Side-chain edits to a nanobody designed against an Inquilinus DUF5666 protein

The target was a DUF5666 domain-containing protein from Inquilinus.

Target sequence: MAQAPVVVAQAPATTVYVPARPMLTEKSGLIDFVLTDGSGRPEGAILRDKTLIRFSPSLAAAMDPDRSRLAPGRPLVVRGTVTGGRKSPALEAVEMGTDIYSMVTLGY

Starting nanobody, numbered sequentially along the chain: QVQLVESGGGLVQAGGSLRLSCVVSGSIFGDTYIGWYRQAPGKQRELVAAINSGGGIQYVDSVKGRFTISKDNAKKTVYLQMNSLKPEDTADYFCNLFDLDDIDDEVWGQGTQVTVSS

Predicted starting complex, target first:
């Protein structure tokens, strides 16, 4: 089954949805750590499989306005770009949510 | 090559306090995360508190207001101040460190036992 893309499908009713960003990589898993800046705003997460997710505080606030979803043991789904130059590549989030049906993005 | 040594555990009555120490030895480069985990007999290990190189702090809800994590960069030591201890805080407490440039290469200490009697 095709994934539900963040961009609302505007294709004719009989077509399969096309992902809006073919360069995006999807990762999901349970959160092990929440990375915060010095003021306590979330700016990333480490999943239990050791995937490093980076995201802006603004995207985090949009995804988790009540501060209940970005916490150890909670599920996270991310679509983003892989950043290079490290032993363990990081994923820079463009979209994130608790499942594929609740993805949030700041858009443009 | 990085080593972690925990200390400060022991037996304490409920309502009491303990301060755990995690001394970090060896060379550390890049951003690091240091956390305290605990494991009670027959239970899964759980995060208790964590602190990153930029000073960001995280607690599990069950210890907020009672436990305080802090660090002393000059001594390469991370502390866990545990106040208002309860019998359910009884566990082995472990320090964990990982480098954001190489998070698969994490380091664990040997642990320090905390026993809270009623």
């Amino acid at each position: 089954m095709a994934q539900a893309p963040v961009v609302v499908a505007q294709a004719p009713a009989t077509t399969v949805y096309v992902p809006a960003r073919p360069m995006l990589t999807e990762k999901s898993g349970l959160i092990d750590f929440v990375l915060t800046d010095g003021s306590g705003r979330p700016e990333g997460a480490i999943l239990r499989d050791k995937t490093l997710i980076r995201f802006s505080p603004s995207l985090a606030a949009a995804m988790d306005p009540d501060r209940s979803r970005l916490a150890p043991g909670r599920p996270l789904v991310v679509r983003g770009t892989v950043t290079g130059g490290r032993k363990s590549p990081a994923l820079e989030a463009v979209e994130m949510g608790t499942d594929i049906y609740s993805m949030v993005t700041l858009g443009y | 090559q990085v080593q972690l040594v925990e200390s400060g555990g022991g037996l304490v009555q409920a309502g009491g306090s303990l301060r755990l120490s995690c001394v970090v030895s060896g060379s550390i480069f890049g951003d690091t995360y240091i956390g305290w985990y605990r494991q009670a007999p027959g239970k899964q290990r759980e995060l208790v508190a964590a602190i990153n190189s930029g000073g960001g702090i995280q607690y599990v809800d069950s210890v907020k207001g009672r436990f305080t994590i802090s660090k002393d960069n000059a001594k390469k030591t991370v502390y866990l101040q545990m106040n208002s201890l309860k019998p359910e805080d009884t566990a082995d407490y472990f320090c964990n460190l990982f480098d954001l440039d190489d998070i698969d290469d994490e380091v664990w200490g040997q642990g320090t036992q905390v026993t809270v009697s009623s």

All structures and binding outcomes described here were predicted by computation, and none was measured.

The first candidate carried Ile103Leu in CDR3 and was predicted to leave binding essentially unchanged. Isoleucine had rested against target Lys50 and Leu52. Leucine kept Leu52 but exchanged Lys50 for target Ser88, to which its backbone formed a hydrogen bond. The trade appeared even, and the starting design remained the template, the best design so far.

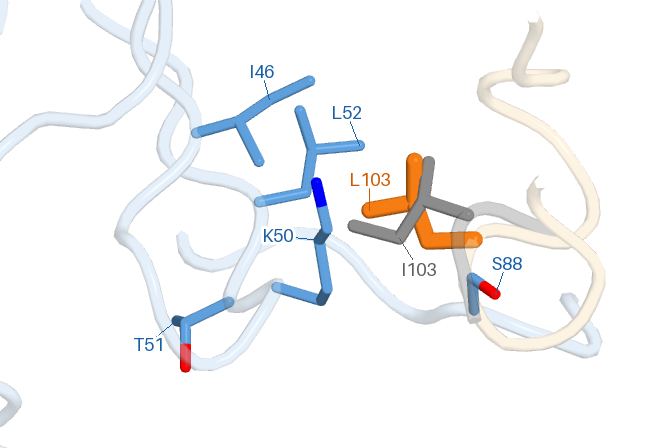
Ile103Leu is shown near target Ile46, Lys50, Leu52 and Ser88, with the old side chain gray, the new one orange and target residues blue. Only one of the repeated predictions is pictured each time, with dashes for its possible hydrogen bonds; the text goes by what most predictions agree on, which may be fewer bonds.

Pairing Asn52Ser with Gln58Asn in CDR2 was computed to be neutral. Serine lost the hydrogen bond from binder Asn52 to the backbone of target Thr36. Asn58 preserved glutamine's bond to the target Val34 backbone and touched target Phe33 in place of Pro72. The Thr36 bond thus seemed dispensable, though neither edit was adopted.

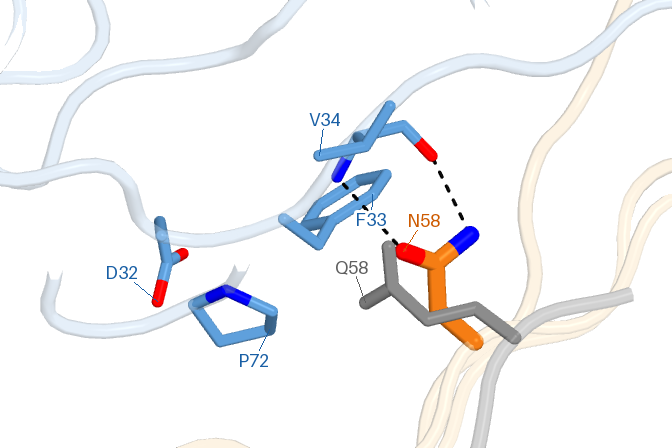
Gln58Asn is shown with target Asp32, Phe33, Val34 and Pro72.

The CDR2 edits Ala50Val and Gln58Phe were together predicted to weaken binding. Binder Ala50 had lain against target Phe33, and Gln58 had hydrogen-bonded to the target Val34 backbone. The candidate could not be placed reliably. Valine may have crowded the aromatic ring, and a phenylalanine side chain cannot supply that hydrogen bond, so either edit could have been responsible.

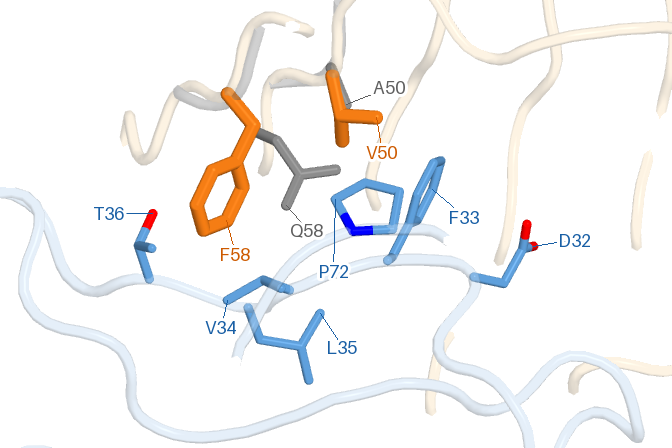
Ala50Val and Gln58Phe are overlaid on the template's pose beside target Phe33, Val34 and Pro72.

Asp102Asn in CDR3 made no appreciable difference to predicted binding and was not kept. The salt bridge to target Lys87 disappeared, as did contact between binder Gln58 and target Pro72. Meanwhile, the backbones of binder residues 101 and 102 gained hydrogen bonds to target Ser88, which may have compensated for the missing charge.

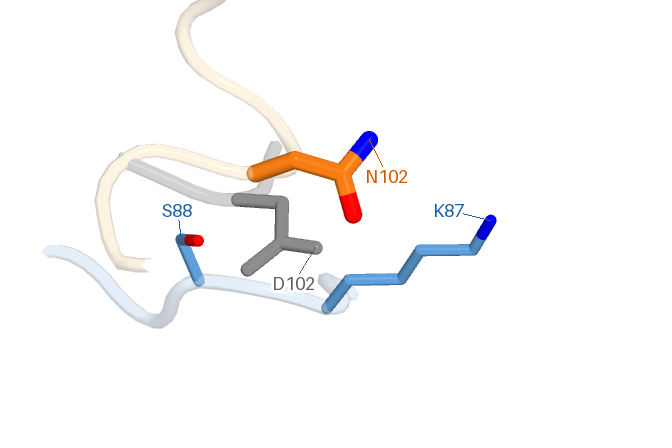
Asp102Asn is shown beside target Lys87 and Ser88.

The predicted effect of Gly35Ser in CDR1 was neutral, and the template stayed as it was. Neither residue made a persistent contact with the target, so the added hydroxyl presumably had little to contribute.

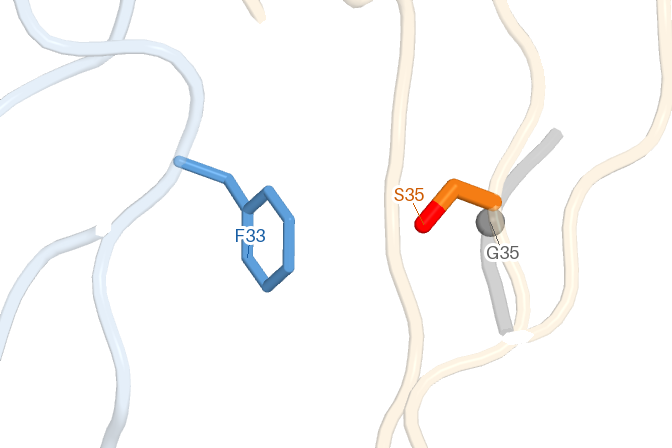
Gly35Ser is shown with target Phe33.

Tyr33Phe in CDR1, combined with Phe98Pro in CDR3, was predicted to diminish binding greatly. The two original rings had shared target Phe33, with binder Tyr33 also reaching target Leu35 and binder Phe98 reaching target Ile46. No dependable complex emerged. Proline restricts the backbone and might have distorted CDR3, although its effect was not separated from loss of the tyrosine hydroxyl.

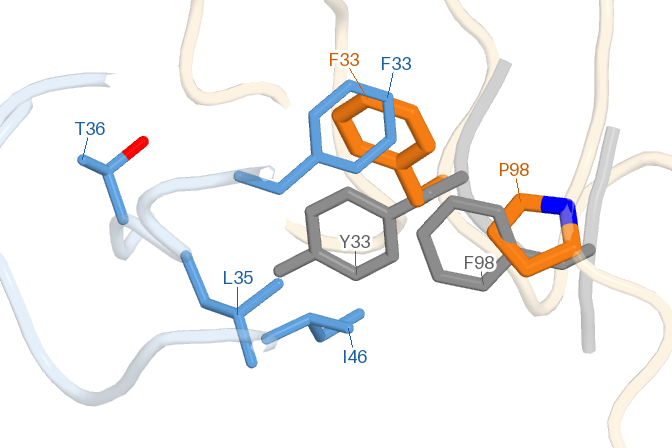
Tyr33Phe and Phe98Pro are superimposed on the template's pose near target Phe33, Leu35, Thr36 and Ile46.

A candidate bearing Asn96Arg and Leu100Asp in CDR3 was computed to be unfavorable. Binder Asn96 had lacked a stable partner, whereas Leu100 had met target Leu35. The new arrangement was uncertain. Placing a carboxylate against a nonpolar side chain would probably be costly, but the bulky arginine could also have interfered.

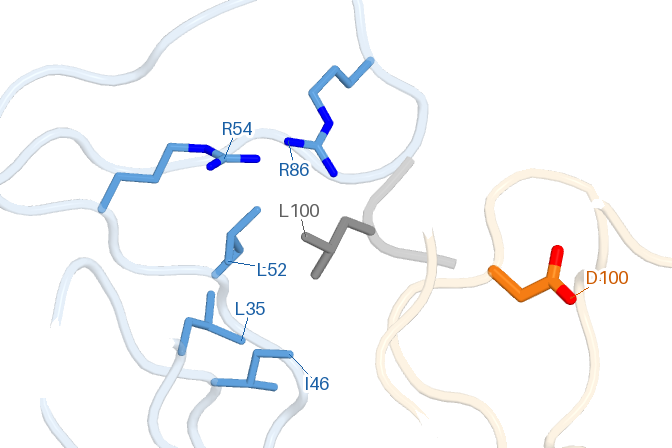
Leu100Asp is laid onto the template's pose among target Leu35, Ile46, Leu52 and Arg54.

For the CDR3 pair Asp101Ile and Ile103Val, the predicted effect was negative. Binder Asp101 had only grazed target Arg86, Lys87 and Ser88, while Ile103 had leaned on target Lys50 and Leu52. Without a trustworthy structure, the loss of an acid near a basic loop and the shorter reach of valine both remained possible explanations.

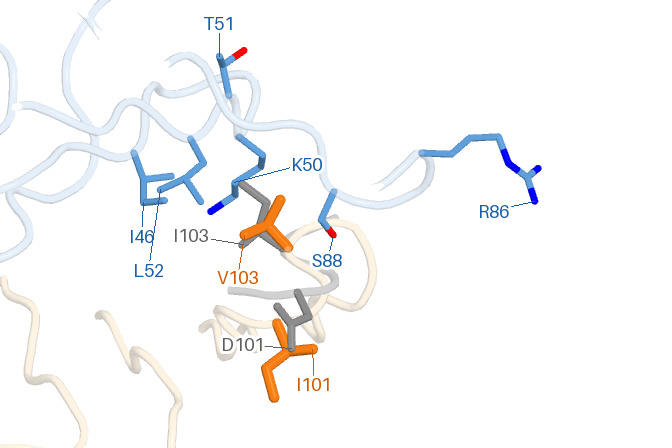
Asp101Ile and Ile103Val are shown with target Lys50, Leu52, Arg86 and Ser88.

Phe98Ile with Ile103Gln, both in CDR3, was predicted to weaken binding. The edits replaced a ring lying on target Phe33 and Ile46 with a branched aliphatic group, and put a polar amide where isoleucine had met target Lys50 and Leu52. Hydrophobic packing may have suffered, but the new contacts could not be established.

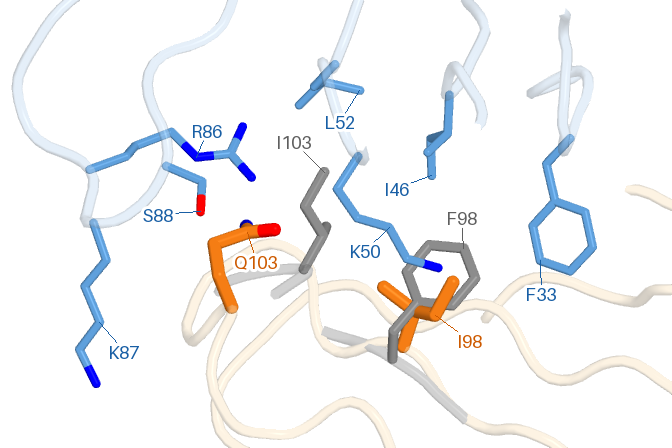
Phe98Ile and Ile103Gln are overlaid on the template's pose near target Phe33, Ile46, Lys50 and Leu52.

Phe98Leu in CDR3 was predicted to strengthen binding, and this candidate became the template. Leucine retained target Phe33 but gave up Ile46. Elsewhere, binder Tyr33 gained a hydrogen bond to the target Thr36 backbone, and binder Ala50 lost contact with target Phe33. A smaller side chain may have let the surfaces settle differently. Size alone seemed insufficient, since proline and isoleucine had appeared here in unfavorable candidates, albeit alongside other edits.

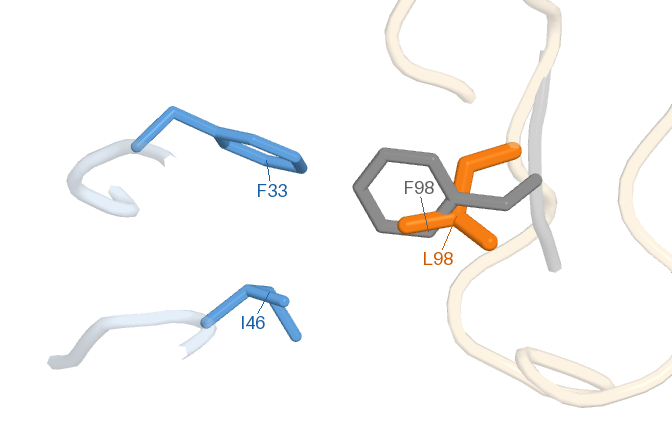
Phe98Leu is shown beside target Phe33 and Ile46.

Introducing Leu100Phe and Ile103Val into CDR3 was computed to be strongly unfavorable. In the new template, binder Leu100 touched target Leu35, and Ile103 lay against target Ile46 and Ser88, with a backbone hydrogen bond to the latter. The candidate had no well-defined binding mode. The ring may have been too bulky, although valine had now featured in two unfavorable pairs.

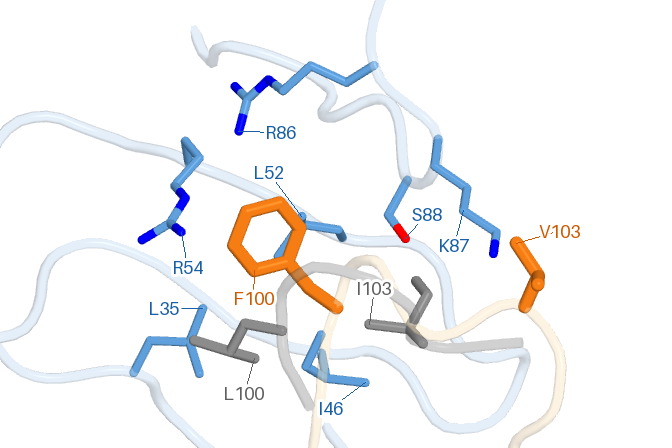
Leu100Phe and Ile103Val are placed on the template's pose with target Leu35, Ile46, Leu52 and Ser88.

Gly56Ser in CDR2 and Leu100Ile in CDR3 were predicted to boost binding greatly, and both were carried forward. Where leucine had reached only target Leu35, isoleucine engaged Leu35, Ile46 and Leu52, and its backbone hydrogen-bonded to target Ser88. Target Lys50 also gained a hydrogen bond from binder Tyr37 and packing from binder Glu106. Ser56 merely brushed target Thr36, where glycine had made no lasting contact. This suggested that isoleucine, which branches closer to the backbone, better fitted the hydrophobic patch on the target's strands, though neither edit was tested alone.

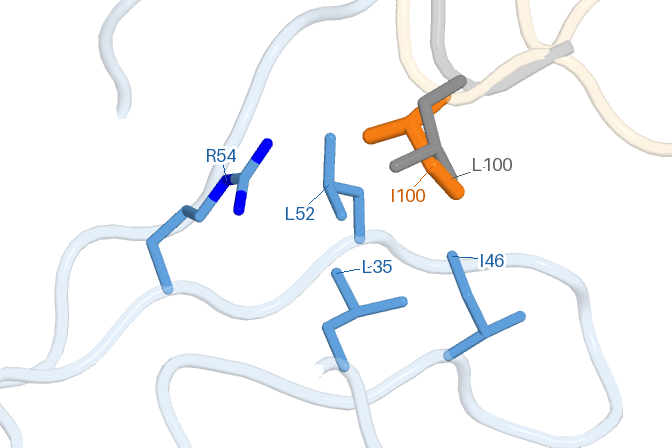
Leu100Ile is shown among target Leu35, Ile46, Leu52 and Arg54.

The single edit Ile100Arg had a large negative predicted effect. It removed the side chain spanning target Leu35, Ile46 and Leu52, and no reliable placement was found. A long, positively charged residue probably suited this nonpolar patch poorly, particularly with target Arg54 nearby.

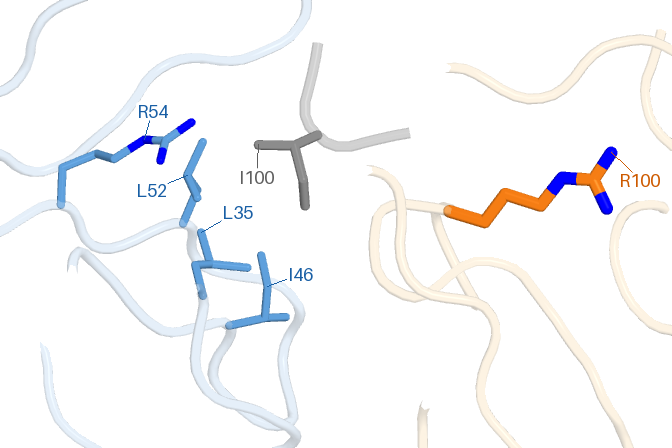
Ile100Arg is superimposed on the template's pose beside target Leu35, Ile46, Leu52 and Arg54.

Tyr59Asn in CDR2 together with Asn96Ile in CDR3 was predicted to weaken binding sharply. Binder residue 59 stayed at the fringe of target Pro72, and residue 96 lost a marginal contact with target Lys50. Larger losses arose elsewhere: binder Tyr37 no longer bonded to target Lys50, and binder Leu47 and Ile100 parted from target Asp32 and Ile46, respectively. The edited residues' own contacts did not explain the result, suggesting that one or both supported the binding surface indirectly.

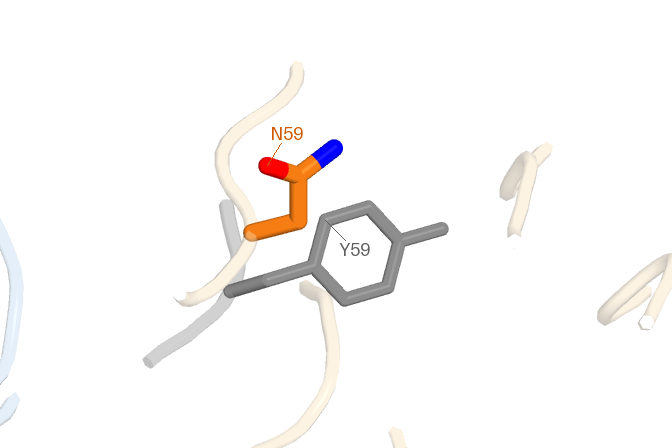
Tyr59Asn is shown with no target residue close enough to be drawn.

Combining Asn52Ser in CDR2 with Ile103Leu in CDR3 was computed to be favorable, and both edits entered the template. Serine gave up only a faint contact with target Thr36. Leucine kept isoleucine's packing on target Ser88, added target Leu52, and replaced the hydrogen bond to Ser88 with one between its own backbone and that of target Lys87. Binder Gln44 gained a hydrogen bond to target Arg48, while binder Leu98 left target Phe33 and binder residues 101 and 102 lost their backbone bonds to Ser88. Both edits had appeared in neutral candidates earlier, so their value probably depended on each other or on the intervening changes.

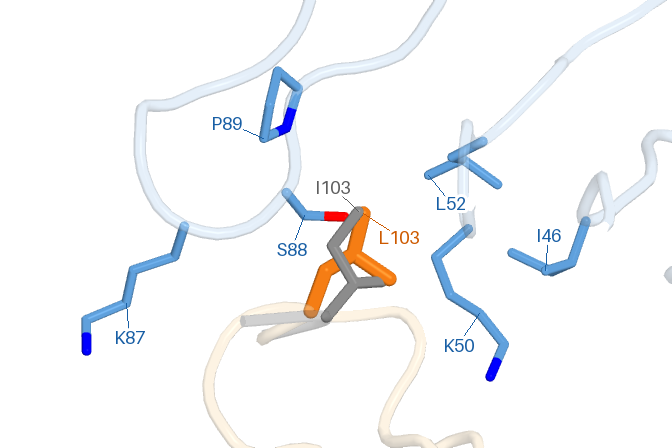
Ile103Leu is shown with target Ile46, Leu52, Lys87 and Ser88.

Asp102Lys in CDR3 was predicted to diminish binding severely. Aspartate had rested against target Lys87, and the lysine candidate could not be positioned with confidence. Because asparagine had been tolerated here in the starting design, repulsion between the lysines or the extra length seemed a likelier cause than loss of the acid alone.

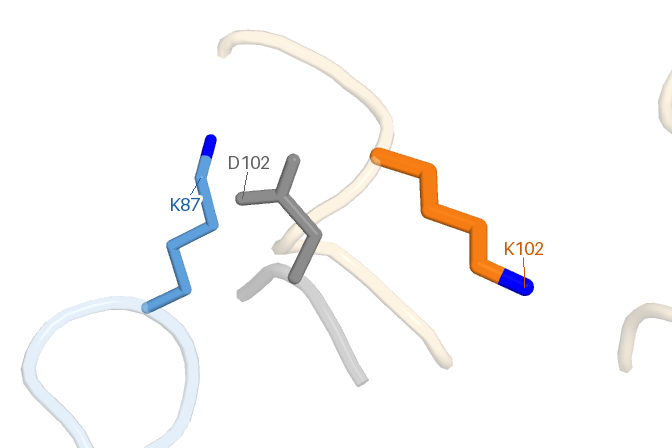
Asp102Lys is laid onto the template's pose next to target Lys87.

With Ala50Gly in CDR2 and Ile100Trp in CDR3, the predicted effect was strongly negative. Glycine removed the methyl group touching target Phe33, while tryptophan put a large ring system where isoleucine had fitted against target Leu35, Ile46 and Leu52. The resulting geometry was unresolved, leaving both lost packing and crowding plausible.

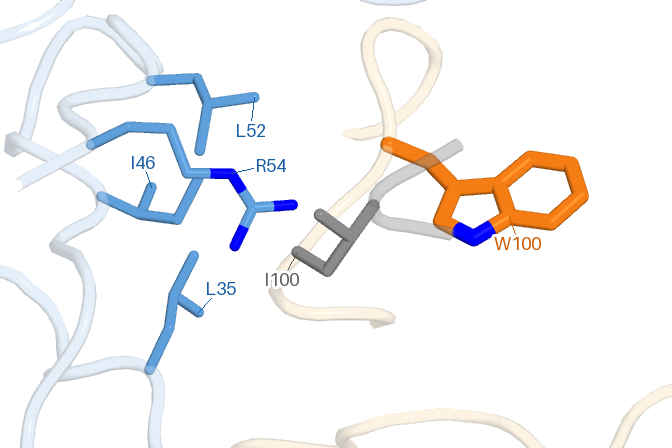
Ile100Trp is overlaid on the template's pose among target Leu35, Ile46, Leu52 and Arg54.

Gln58Asn in CDR2 plus Asp101Arg in CDR3 was predicted to weaken binding. Asn58 reproduced glutamine's contacts with target Phe33, Val34 and Pro72, and Arg101, like aspartate, only skimmed target Lys87 and Ser88. Binder Ser56 gained a hydrogen bond to target Thr36, but binder Gln44 lost its bond to target Arg48. Since Gln58Asn had earlier been part of a neutral pair, positive charge near the basic target loop was the more likely cause, though it was not isolated.

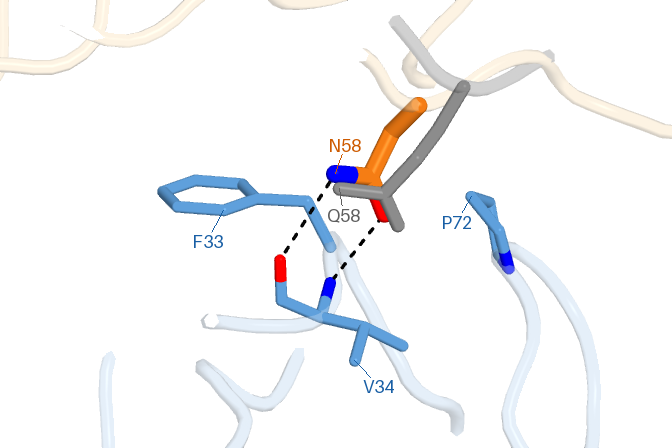
Gln58Asn is shown beside target Phe33, Val34 and Pro72.

The best design overall carried Asn52Ser, Gly56Ser, Phe98Leu, Leu100Ile and Ile103Leu. Its interface was modelled with confidence, and its predicted binding was far more favorable than that of the starting nanobody.

Final sequence: QVQLVESGGGLVQAGGSLRLSCVVSGSIFGDTYIGWYRQAPGKQRELVAAISSGGSIQYVDSVKGRFTISKDNAKKTVYLQMNSLKPEDTADYFCNLLDIDDLDDEVWGQGTQVTVSS

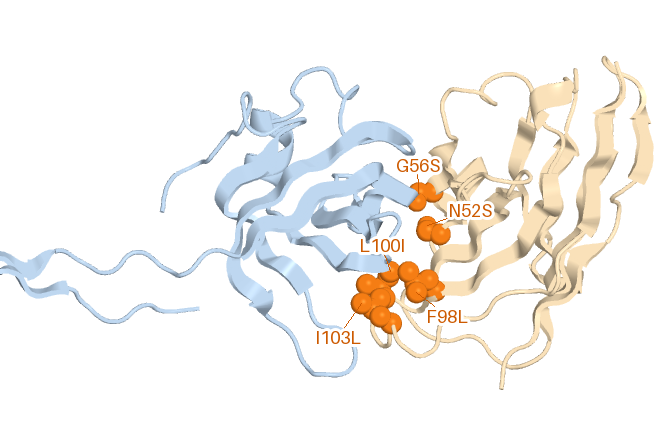
The whole final complex is shown with the target pale blue, the binder pale orange and the side chains that differ from the start as orange spheres.

Taken together, the predictions favored medium-sized aliphatic side chains in CDR3 against the hydrophobic strand surface formed by target Leu35, Ile46 and Leu52. Binder Ile100 spanned all three, with Leu98 on target Ile46 and Leu103 linking target Leu52 to the loop at Lys87 and Ser88. Alongside them, the binder's aromatic Tyr33, small Ala50 and amide-bearing Gln58 covered target Phe33, with Tyr33 and Gln58 also hydrogen-bonding to the target backbone.

The favored design also placed nonpolar Leu47 and Val60 on target Pro72 and gave the target's charged residues polar partners: binder Tyr37 for Asp32 and Lys50, binder Glu106 for Lys50, binder Gln44 for Arg48 and binder Asp61 for Arg74. The predictions most clearly disfavored arginine at binder position 100 and lysine at 102. With less certainty, because the edits came in pairs, they also argued against aromatic or acidic residues at 100, proline or isoleucine at 98, valine or glutamine at 103, phenylalanine at 58, and replacement of binder Ala50, Tyr59, Asn96 or Asp101.